Sequence variants of a minibinder against a putative restriction endonuclease domain-containing protein

The target is a putative restriction endonuclease domain-containing protein from Bacillota.

Target sequence: MTKDKPSKPDNRIKEQPVTYDDYARLPDDGIRYEINNGRLEAMTPGPNAVHQFVVQQIEHRMLQKCASDFIVISSPIDVILSETEVRQPDIVMIRRDRLSIITKRGIEGPPDLVVEVLSPFSAKRDRQQKLHAYAKYAIPEYWIVDVNNELLELYVLTKEQYTLQEVYFEDEPVVSKQIPCISFTMQEIIESIPELPNF

Starting binder sequence: RGIFDFTPEEFEALRAFFRRNFSNPGSFFGDDPDDNPRLTREQQLLYRDLLRVIATGDSFELRRFMDEMDAEFARRQ

Predicted complex (target, then binder):
């Protein structure tokens, strides 16, 4: 049995990493949280309707073309990458031959694809913090969907870092090596958003 | 260093570049949730090219890119 041996002075006890088990024991305060390298972080306020339309439209196209080979799950769902790294991405895809990572707690392991749809307050986190975290835990492909700029940024894991494979917009077909069945364009997604008179 | 781990100097240069060349830098930097206009096609192409340069991790190429685009916009004004 491996021992976790902290050899530092005791004055740091109050900064112990938060684990999934610690998080699961918190009283329900109505706030959703993520665990970022052992730090409990409150999620931003709920996404607006446009964000939800975009998630819905992407998920729909994933289900239409990919359901035979992949499971598609959208937030809220815990993706437990380690005892100290727990995220709630907007969409995940998991190959059907990897269903063993789906448990009663959530998704216990790296999905084959993670998708984050930007909100006004999440862009820096999604491009910096999450890009590092997802690479660290070996998620092979990461999408950032930028509704404001009407773009899809596709990052592919090479060794231990993401590289930008491509930025898609308008009628350019999104091409994913990890998810070969993907078949949609940003134009289709953006055009699906209804005109909202009071938005 | 990751793709988007800018030095303070790079970060400020990028913020200024966004203010000059785009209607709303907020989605990239998370600064302005109230100003969210759709990009024109030219702005989308510029943004895609900017992201590609950022992804190279080459600070000289990023600065060169920004200077060239600023000069191009100045000529078109």
């Amino acid at each position: 049995m491996t021992k976790d041996k902290p050899s530092k002075p005791d004055n740091r006890i109050k900064e112990q990493p938060v684990t999934y088990d610690d998080y699961a024991r918190l009283p329900d305060d109505g706030i959703r949280y993520e665990i970022n390298n052992g730090r409990l972080e409150a999620m931003t306020p709920g996404p607006n309707a446009v964000h939800q339309f975009v998630v819905q439209q992407i998920e729909h196209r994933m289900l239409q073309k990919c359901a035979s080979d992949f499971i598609v799950i959208s937030s809220p769902i815990d993706v437990i990458l380690s005892e100290t790294e727990v995220r709630q991405p907007d969409i995940v895809m998991i190959r059907r031959d990897r269903l063993s990572i789906i448990t009663k707690r959530g998704i216990e392991g790296p999905p084959d694809l993670v998708v984050e749809v930007l909100s006004p307050f999440s862009a820096k986190r999604d491009r910096q913090q999450k890009l590092h975290a997802y690479a660290k835990y070996a998620i092979p492909e990461y999408w950032i969907v930028d509704v404001n700029n009407e773009l899809l940024e596709l990052y592919v894991l090479t060794k231990e870092q993401y590289t930008l494979q491509e930025v898609y917009f308008e009628d350019e077909p999104v091409v994913s090596k990890q998810i070969p069945c993907i078949s949609f364009t940003m134009q289709e997604i953006i055009e699906s958003i209804p005109e909202l008179p009071n938005f | 260093r990751g793709i988007f781990d800018f030095t303070p100097e790079e970060f400020e240069a990028l913020r200024a570049f966004f203010r000059r060349n785009f209607s709303n830098p907020g989605s990239f930097f998370g600064d302005d949730p109230d100003d969210n206009p759709r990009l024109t096609r030219e702005q989308q192409l510029l943004y895609r090219d900017l992201l590609r340069v950022i992804a190279t991790g080459d600070s000289f190429e990023l600065r060169r890119f920004m200077d060239e685009m600023d000069a191009e916009f100045a000529r078109r004004q």

All structures and effects on binding described here are computed predictions, presumably reasonable but not measured.

The first candidate carries P33D, at a binder loop position that makes no lasting contact with the target. Predicted affinity is essentially unchanged, and the starting binder remains the parent sequence. The aspartate also fails to engage the target, which suggests that this position contributes little directly.

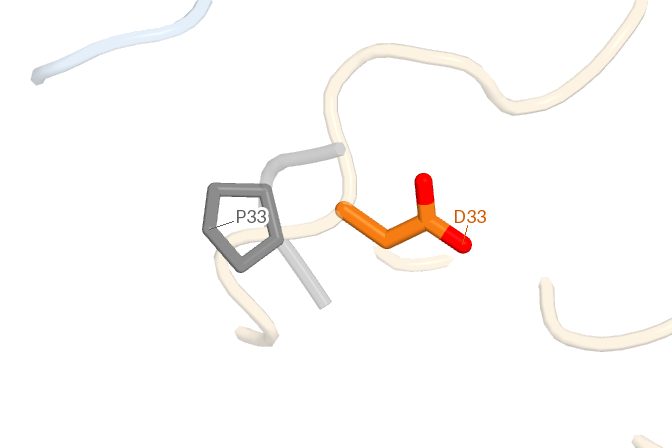
P33D, with the old binder laid onto the new pose and no target residue near enough to draw; close-ups show old side chains in gray, new ones in orange and target residues in blue. Dashes in these pictures mark polar contacts in a single prediction; the text goes by what most predictions agree on, which may be fewer bonds.

F4W+N36S changes two binder loop residues: F4 rests against target R127 and L131, and N36 grazes target N148. The candidate ranks level with the parent sequence and is not kept. W4 retains target R127, loses L131 and hydrogen-bonds to Y155 and, through its backbone, Q128, while S36 makes no stable contact. The new polar interactions may offset the lost packing.

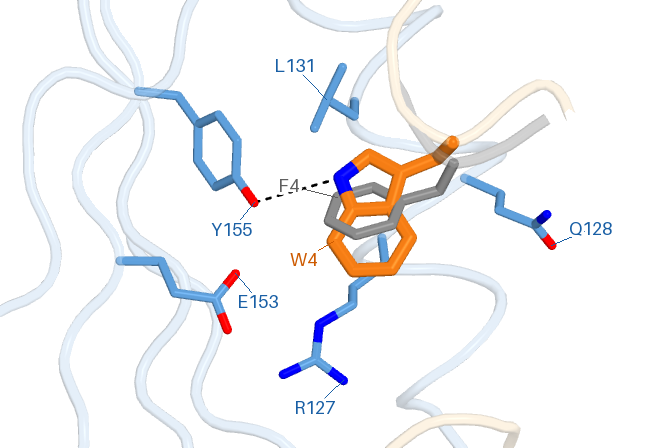
F4W with target R127, Q128, L131, E153 and Y155.

In the binder's second helix, R48K replaces an arginine that lies against target V167 and F169 and forms a salt bridge with E172. Predicted affinity holds steady, and arginine stays. Lysine preserves these contacts, adding a salt bridge to target E166 and a hydrogen bond to the V167 backbone. Either long, positively charged side chain appears to suit this hydrophobic patch with acidic edges.

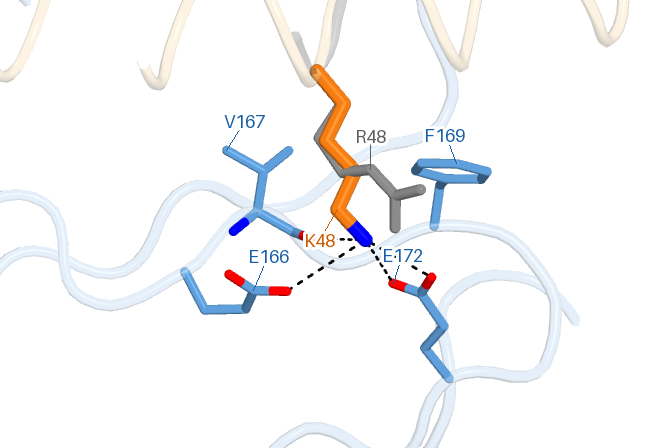
R48K with target E166, V167, F169 and E172.

One helical turn along, L51F changes a leucine in contact with target E153 and V167. This candidate underperforms in silico. No reliable binding pose is obtained, so crowding by the larger, more rigid ring is only a possible explanation.

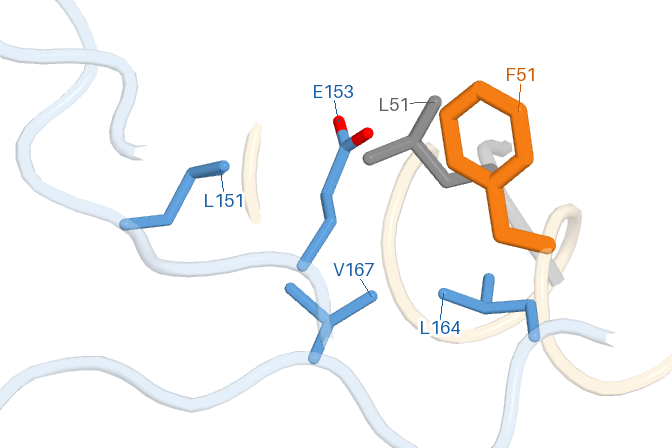
L51F with target L151, E153, L164 and V167.

P37V+R38P moves a proline one step along the binder loop preceding the second helix. P37 only brushes target N148, whereas R38 forms a salt bridge with target E150. Predicted affinity rises sharply, and the candidate becomes the parent sequence. V37 and P38 touch target N148 and N149 only lightly, but the pose shifts: binder N24 now hydrogen-bonds to target N149, binder Q44 meets target L151, and binder Y47 hydrogen-bonds to target E153. A reshaped loop may seat the binder well enough to outweigh the lost salt bridge, although neither change can be credited alone.

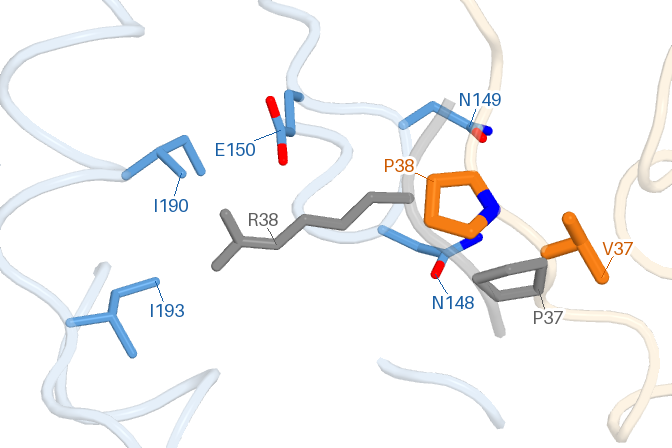
P37V+R38P with target N148, N149, E150, I190 and I193.

In P33I+L51Q, the replaced proline skims target P120 and the leucine sits against target E153 and V167. The candidate ranks far lower. I33 has no persistent contact, and Q51 retains only target V167. Binder I3 also leaves target Y155, and the backbones of binder F4 and N36 lose hydrogen bonds to target Q128 and N148. A polar amide may fit poorly where leucine packs, but its effect is not isolated.

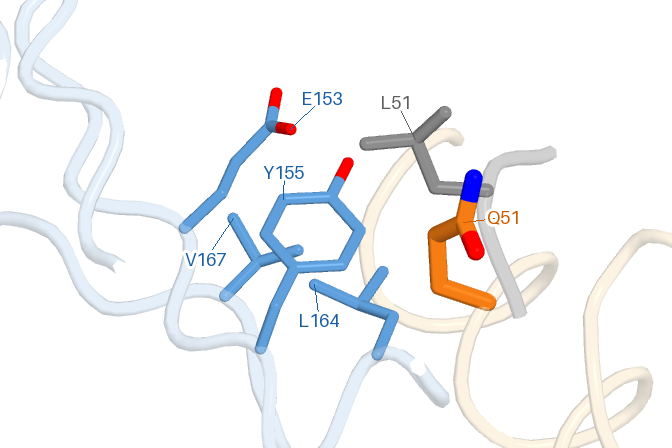
L51Q with target E153, Y155, L164 and V167.

The next candidate is F4D+L39H. Binder F4 contacts target R127, Q128 and L131, with a backbone hydrogen bond to Q128, while binder L39 lies against target N149 and bonds to it through its backbone. Predicted affinity falls steeply. H39 still touches and hydrogen-bonds to target N149, but D4 disengages, the pose shifts, and binder I3 and N24 lose their partners. Removing an aromatic anchor is a plausible cause, though the histidine may share responsibility.

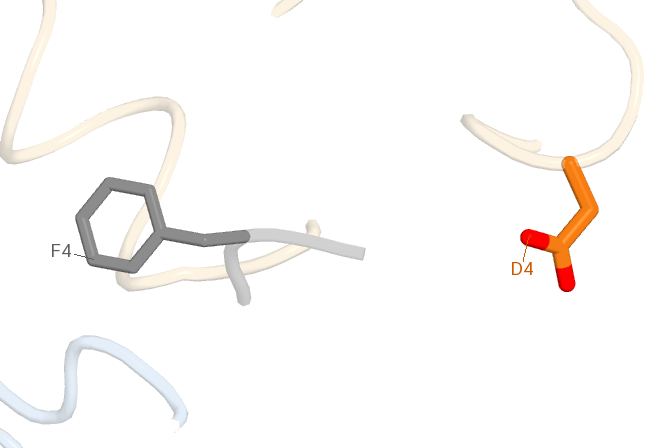
F4D, with the old binder laid onto the new pose and no target residue within drawing distance.

P38T exchanges the binder loop proline that lightly touches target N148 and N149. The candidate underperforms by a wide margin in silico and cannot be placed on the target with confidence. Since proline makes so little contact, its value probably lies in restricting the loop's backbone, which neither threonine nor the original arginine does as strongly.

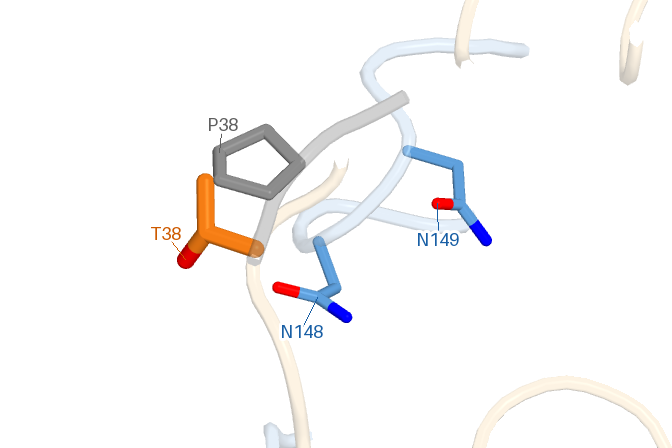
P38T with target N148 and N149.

At the adjacent position, L39Y replaces the leucine that meets target N149 through packing and a backbone hydrogen bond. Predicted affinity is higher, and the change is carried forward. Tyrosine keeps both interactions and also reaches target L151. Binder F28 and R48 gain packing against target R127 and E166, respectively, although binder F4 stops packing against target Q128 and binder N36 loses its bond to target N148. The larger ring likely covers hydrophobic surface beyond leucine's reach.

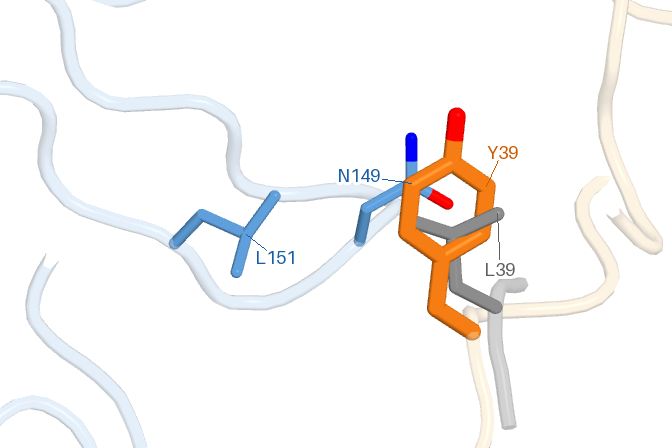
L39Y with target N149 and L151.

P33I+Y39S alters the proline at the fringe of target P120 and the tyrosine spanning target N149 and L151. It ranks lower than the parent sequence. I33 remains marginal, while S39 hydrogen-bonds to target N148 and N149 in a shifted pose and misses L151. These polar contacts seem not to replace the ring's packing, although P33I may also contribute.

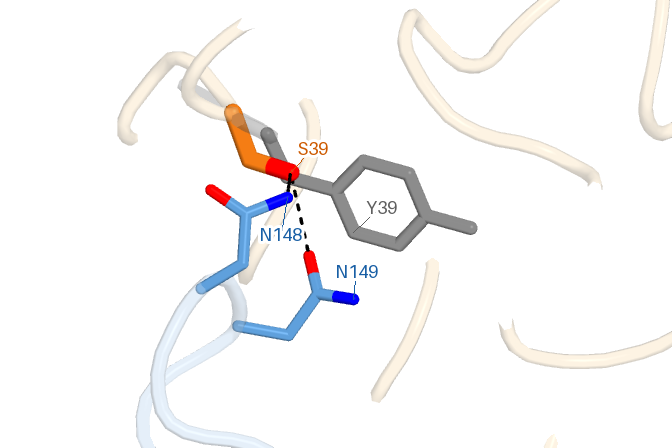
Y39S with target N148 and N149, the old binder laid onto the new pose.

R41I+R48A changes two arginines of the second helix. R41 forms a salt bridge with target E170; R48 lies along target E166, V167 and F169, bonds to the V167 backbone and pairs with E172. Predicted affinity is much lower, and no dependable pose emerges. Loss of positive charge opposite this acidic surface is a likely reason, but the changes cannot be separated here.

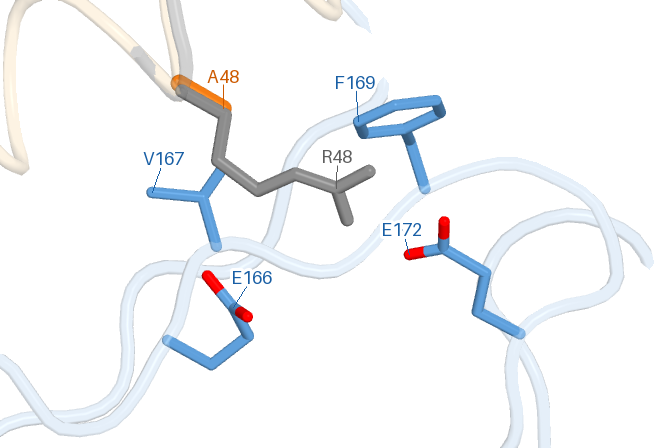
R48A with target E166, V167, F169 and E172, the variant laid onto the earlier design's pose.

Near the binder's N-terminus, D5N neutralizes a loop aspartate with no consistent target partner. The ranking hardly moves, and the change is not adopted. N5 just reaches target Q128, binder N36 regains its bond to target N148, and binder I3 loses contact with target T163. The charge here appears to matter little.

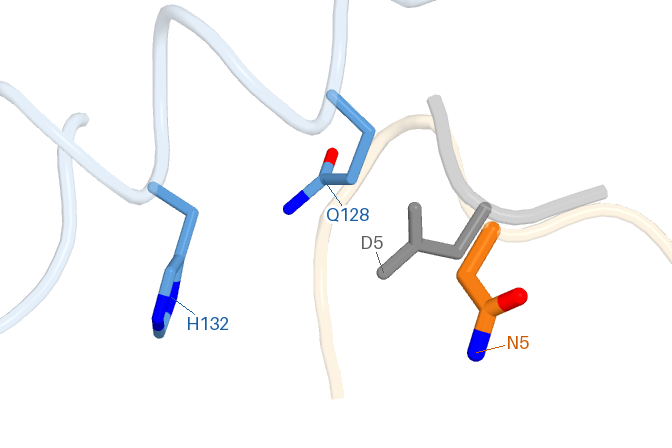
D5N with target Q128 and H132.

R48L replaces only the arginine that engages target E166, V167, F169 and E172. Predicted affinity falls markedly. Leucine still contacts target V167 and F169 but forms neither the salt bridge nor the hydrogen bond, and binder F4 and Y39 lose packing against target R127 and L151. Given that lysine is tolerated, the position seems to need a long, cationic side chain, with hydrophobic contact alone being insufficient.

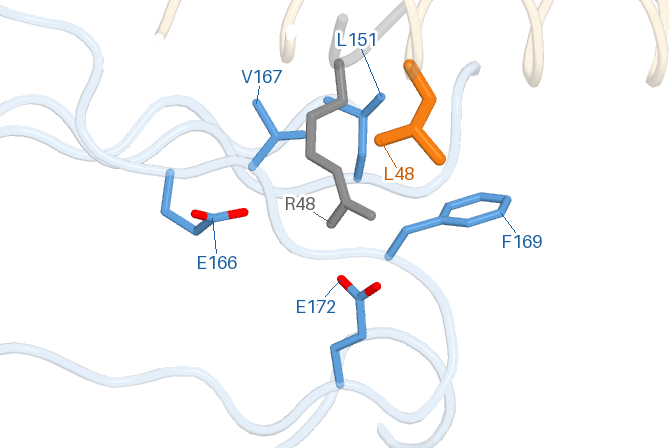
R48L with target L151, E166, V167, F169 and E172.

D5E+F28M combines changes at the unengaged D5 and at a loop phenylalanine resting on target R127. The candidate performs comparably in silico, leaving the parent sequence in place. E5 grazes target Q128, M28 maintains the R127 contact, and binder S27 and N36 gain hydrogen bonds to target R127 and N148. Methionine can apparently supply nonpolar surface much as the ring does.

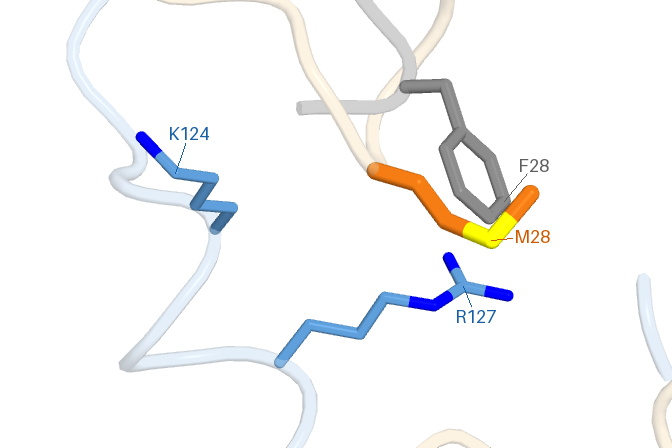
F28M with target K124 and R127.

F11E+V37E introduces glutamates in place of F11, a first-helix residue without steady target contact, and V37, which brushes target N149. This candidate outperforms the parent sequence in silico and replaces it. E11 remains unengaged and E37 only skims target N148 and N149; binder N36 recovers its backbone bond to target N148, while binder I3 leaves target T163. These contacts do not clearly explain the gain, and neither change is tested alone.

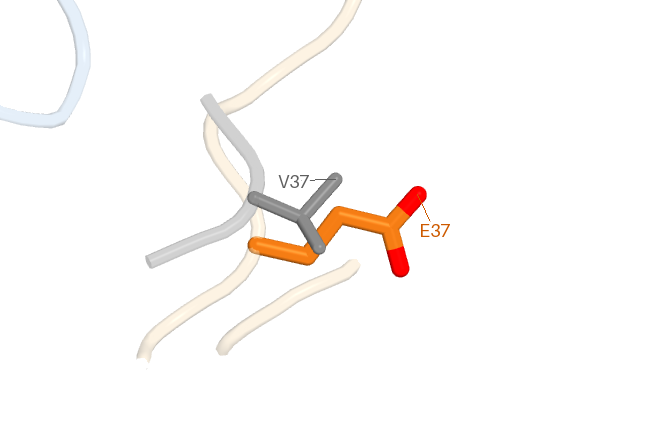
V37E, with no target residue close enough to be drawn.

D31T changes a binder loop aspartate that has no regular contact with the target. Predicted affinity is about the same, and aspartate is retained. Threonine likewise finds no lasting partner, consistent with a peripheral position.

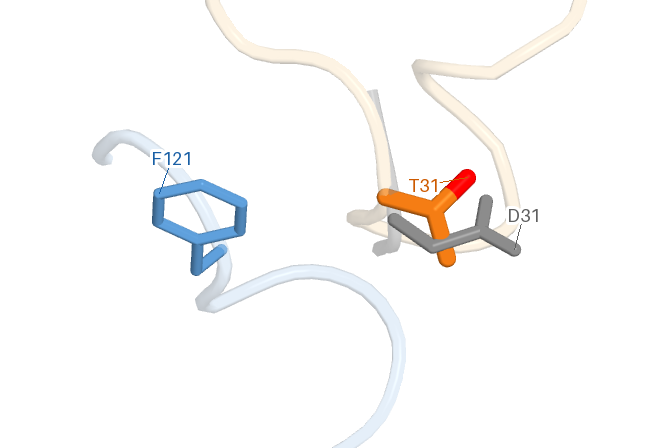
D31T with target F121.

In F28N+R52P, the outgoing phenylalanine lies against target R127 and bonds to it through its backbone, and the arginine forms a salt bridge with target E166. The candidate ranks much lower. N28 and P52 make only glancing contacts with target N149 and L164, respectively, and binder F4 and R48 lose packing against target Y155 and E166. Proline may distort the second helix as well as removing a charge, and asparagine offers little nonpolar surface, so either change could be responsible.

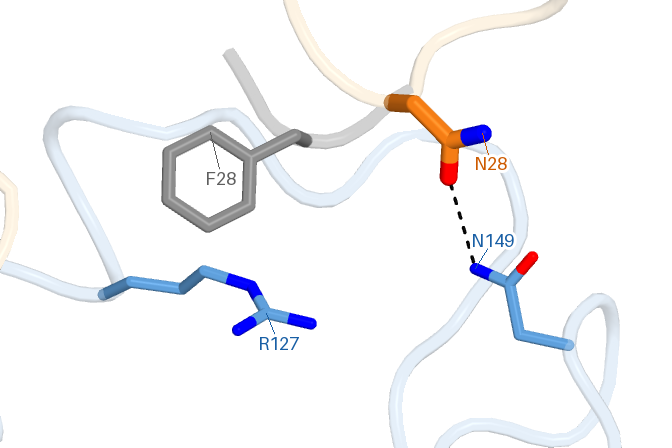
F28N with target R127 and N149.

L51M replaces the helical leucine nestled among target E153, L164 and V167. It ranks alongside the parent sequence and is not carried forward. Methionine contacts only target V167, and binder N36 loses its bond to target N148. A flexible hydrophobic chain seems to be accommodated here more readily than phenylalanine's ring.

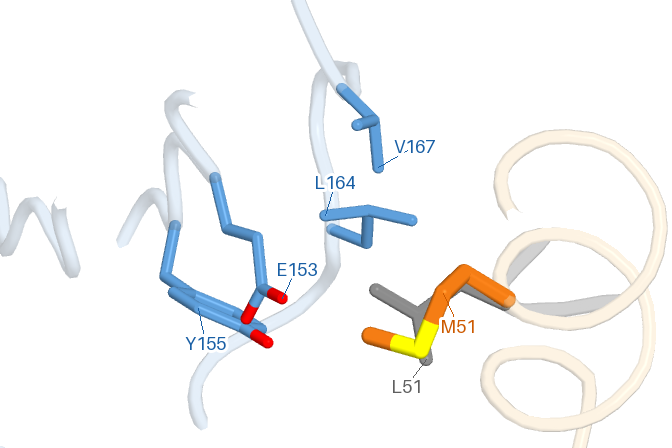
L51M with target E153, Y155, L164 and V167.

The best design overall is the F11E+V37E candidate, which differs from the start by F11E+P37E+R38P+L39Y. Its predicted affinity is far higher than that of the starting binder, and its interface is modelled with confidence.

Final binder sequence: RGIFDFTPEEEEALRAFFRRNFSNPGSFFGDDPDDNEPYTREQQLLYRDLLRVIATGDSFELRRFMDEMDAEFARRQ

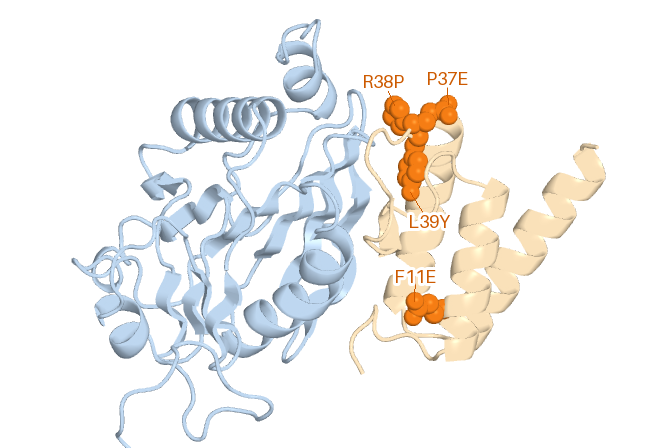
The final complex, with the target in pale blue, the binder in pale orange and side chains that differ from the start as orange spheres.

The predictions favor a binder whose second helix covers the target's hydrophobic L151, L164, V167 and F169 while pairing with the surrounding acids. Binder Q44, L45, Y47 and L51 provide packing, with leucine or methionine preferred at position 51, and Y47 hydrogen-bonds to target R127 and E153. Binder position 48 calls for arginine or lysine opposite target E172, flanked by binder R41 and R52 facing target E170 and E166. In the binder's loops, the favored residues are proline at 38, tyrosine at 39 against target N149 and L151, an aromatic at 4 and a sizeable nonpolar residue at 28, the last two beside target R127. Binder positions 5, 31 and 33 tolerate the single changes tried.

The predictions argue against an uncharged residue at 48, a bulky ring at 51 and loss of proline at 38. Less certainly, because the evidence comes from paired changes, they also disfavor small or polar replacements at 4, 28, 39 and 51, removal of the charge at 41, and proline within the second helix.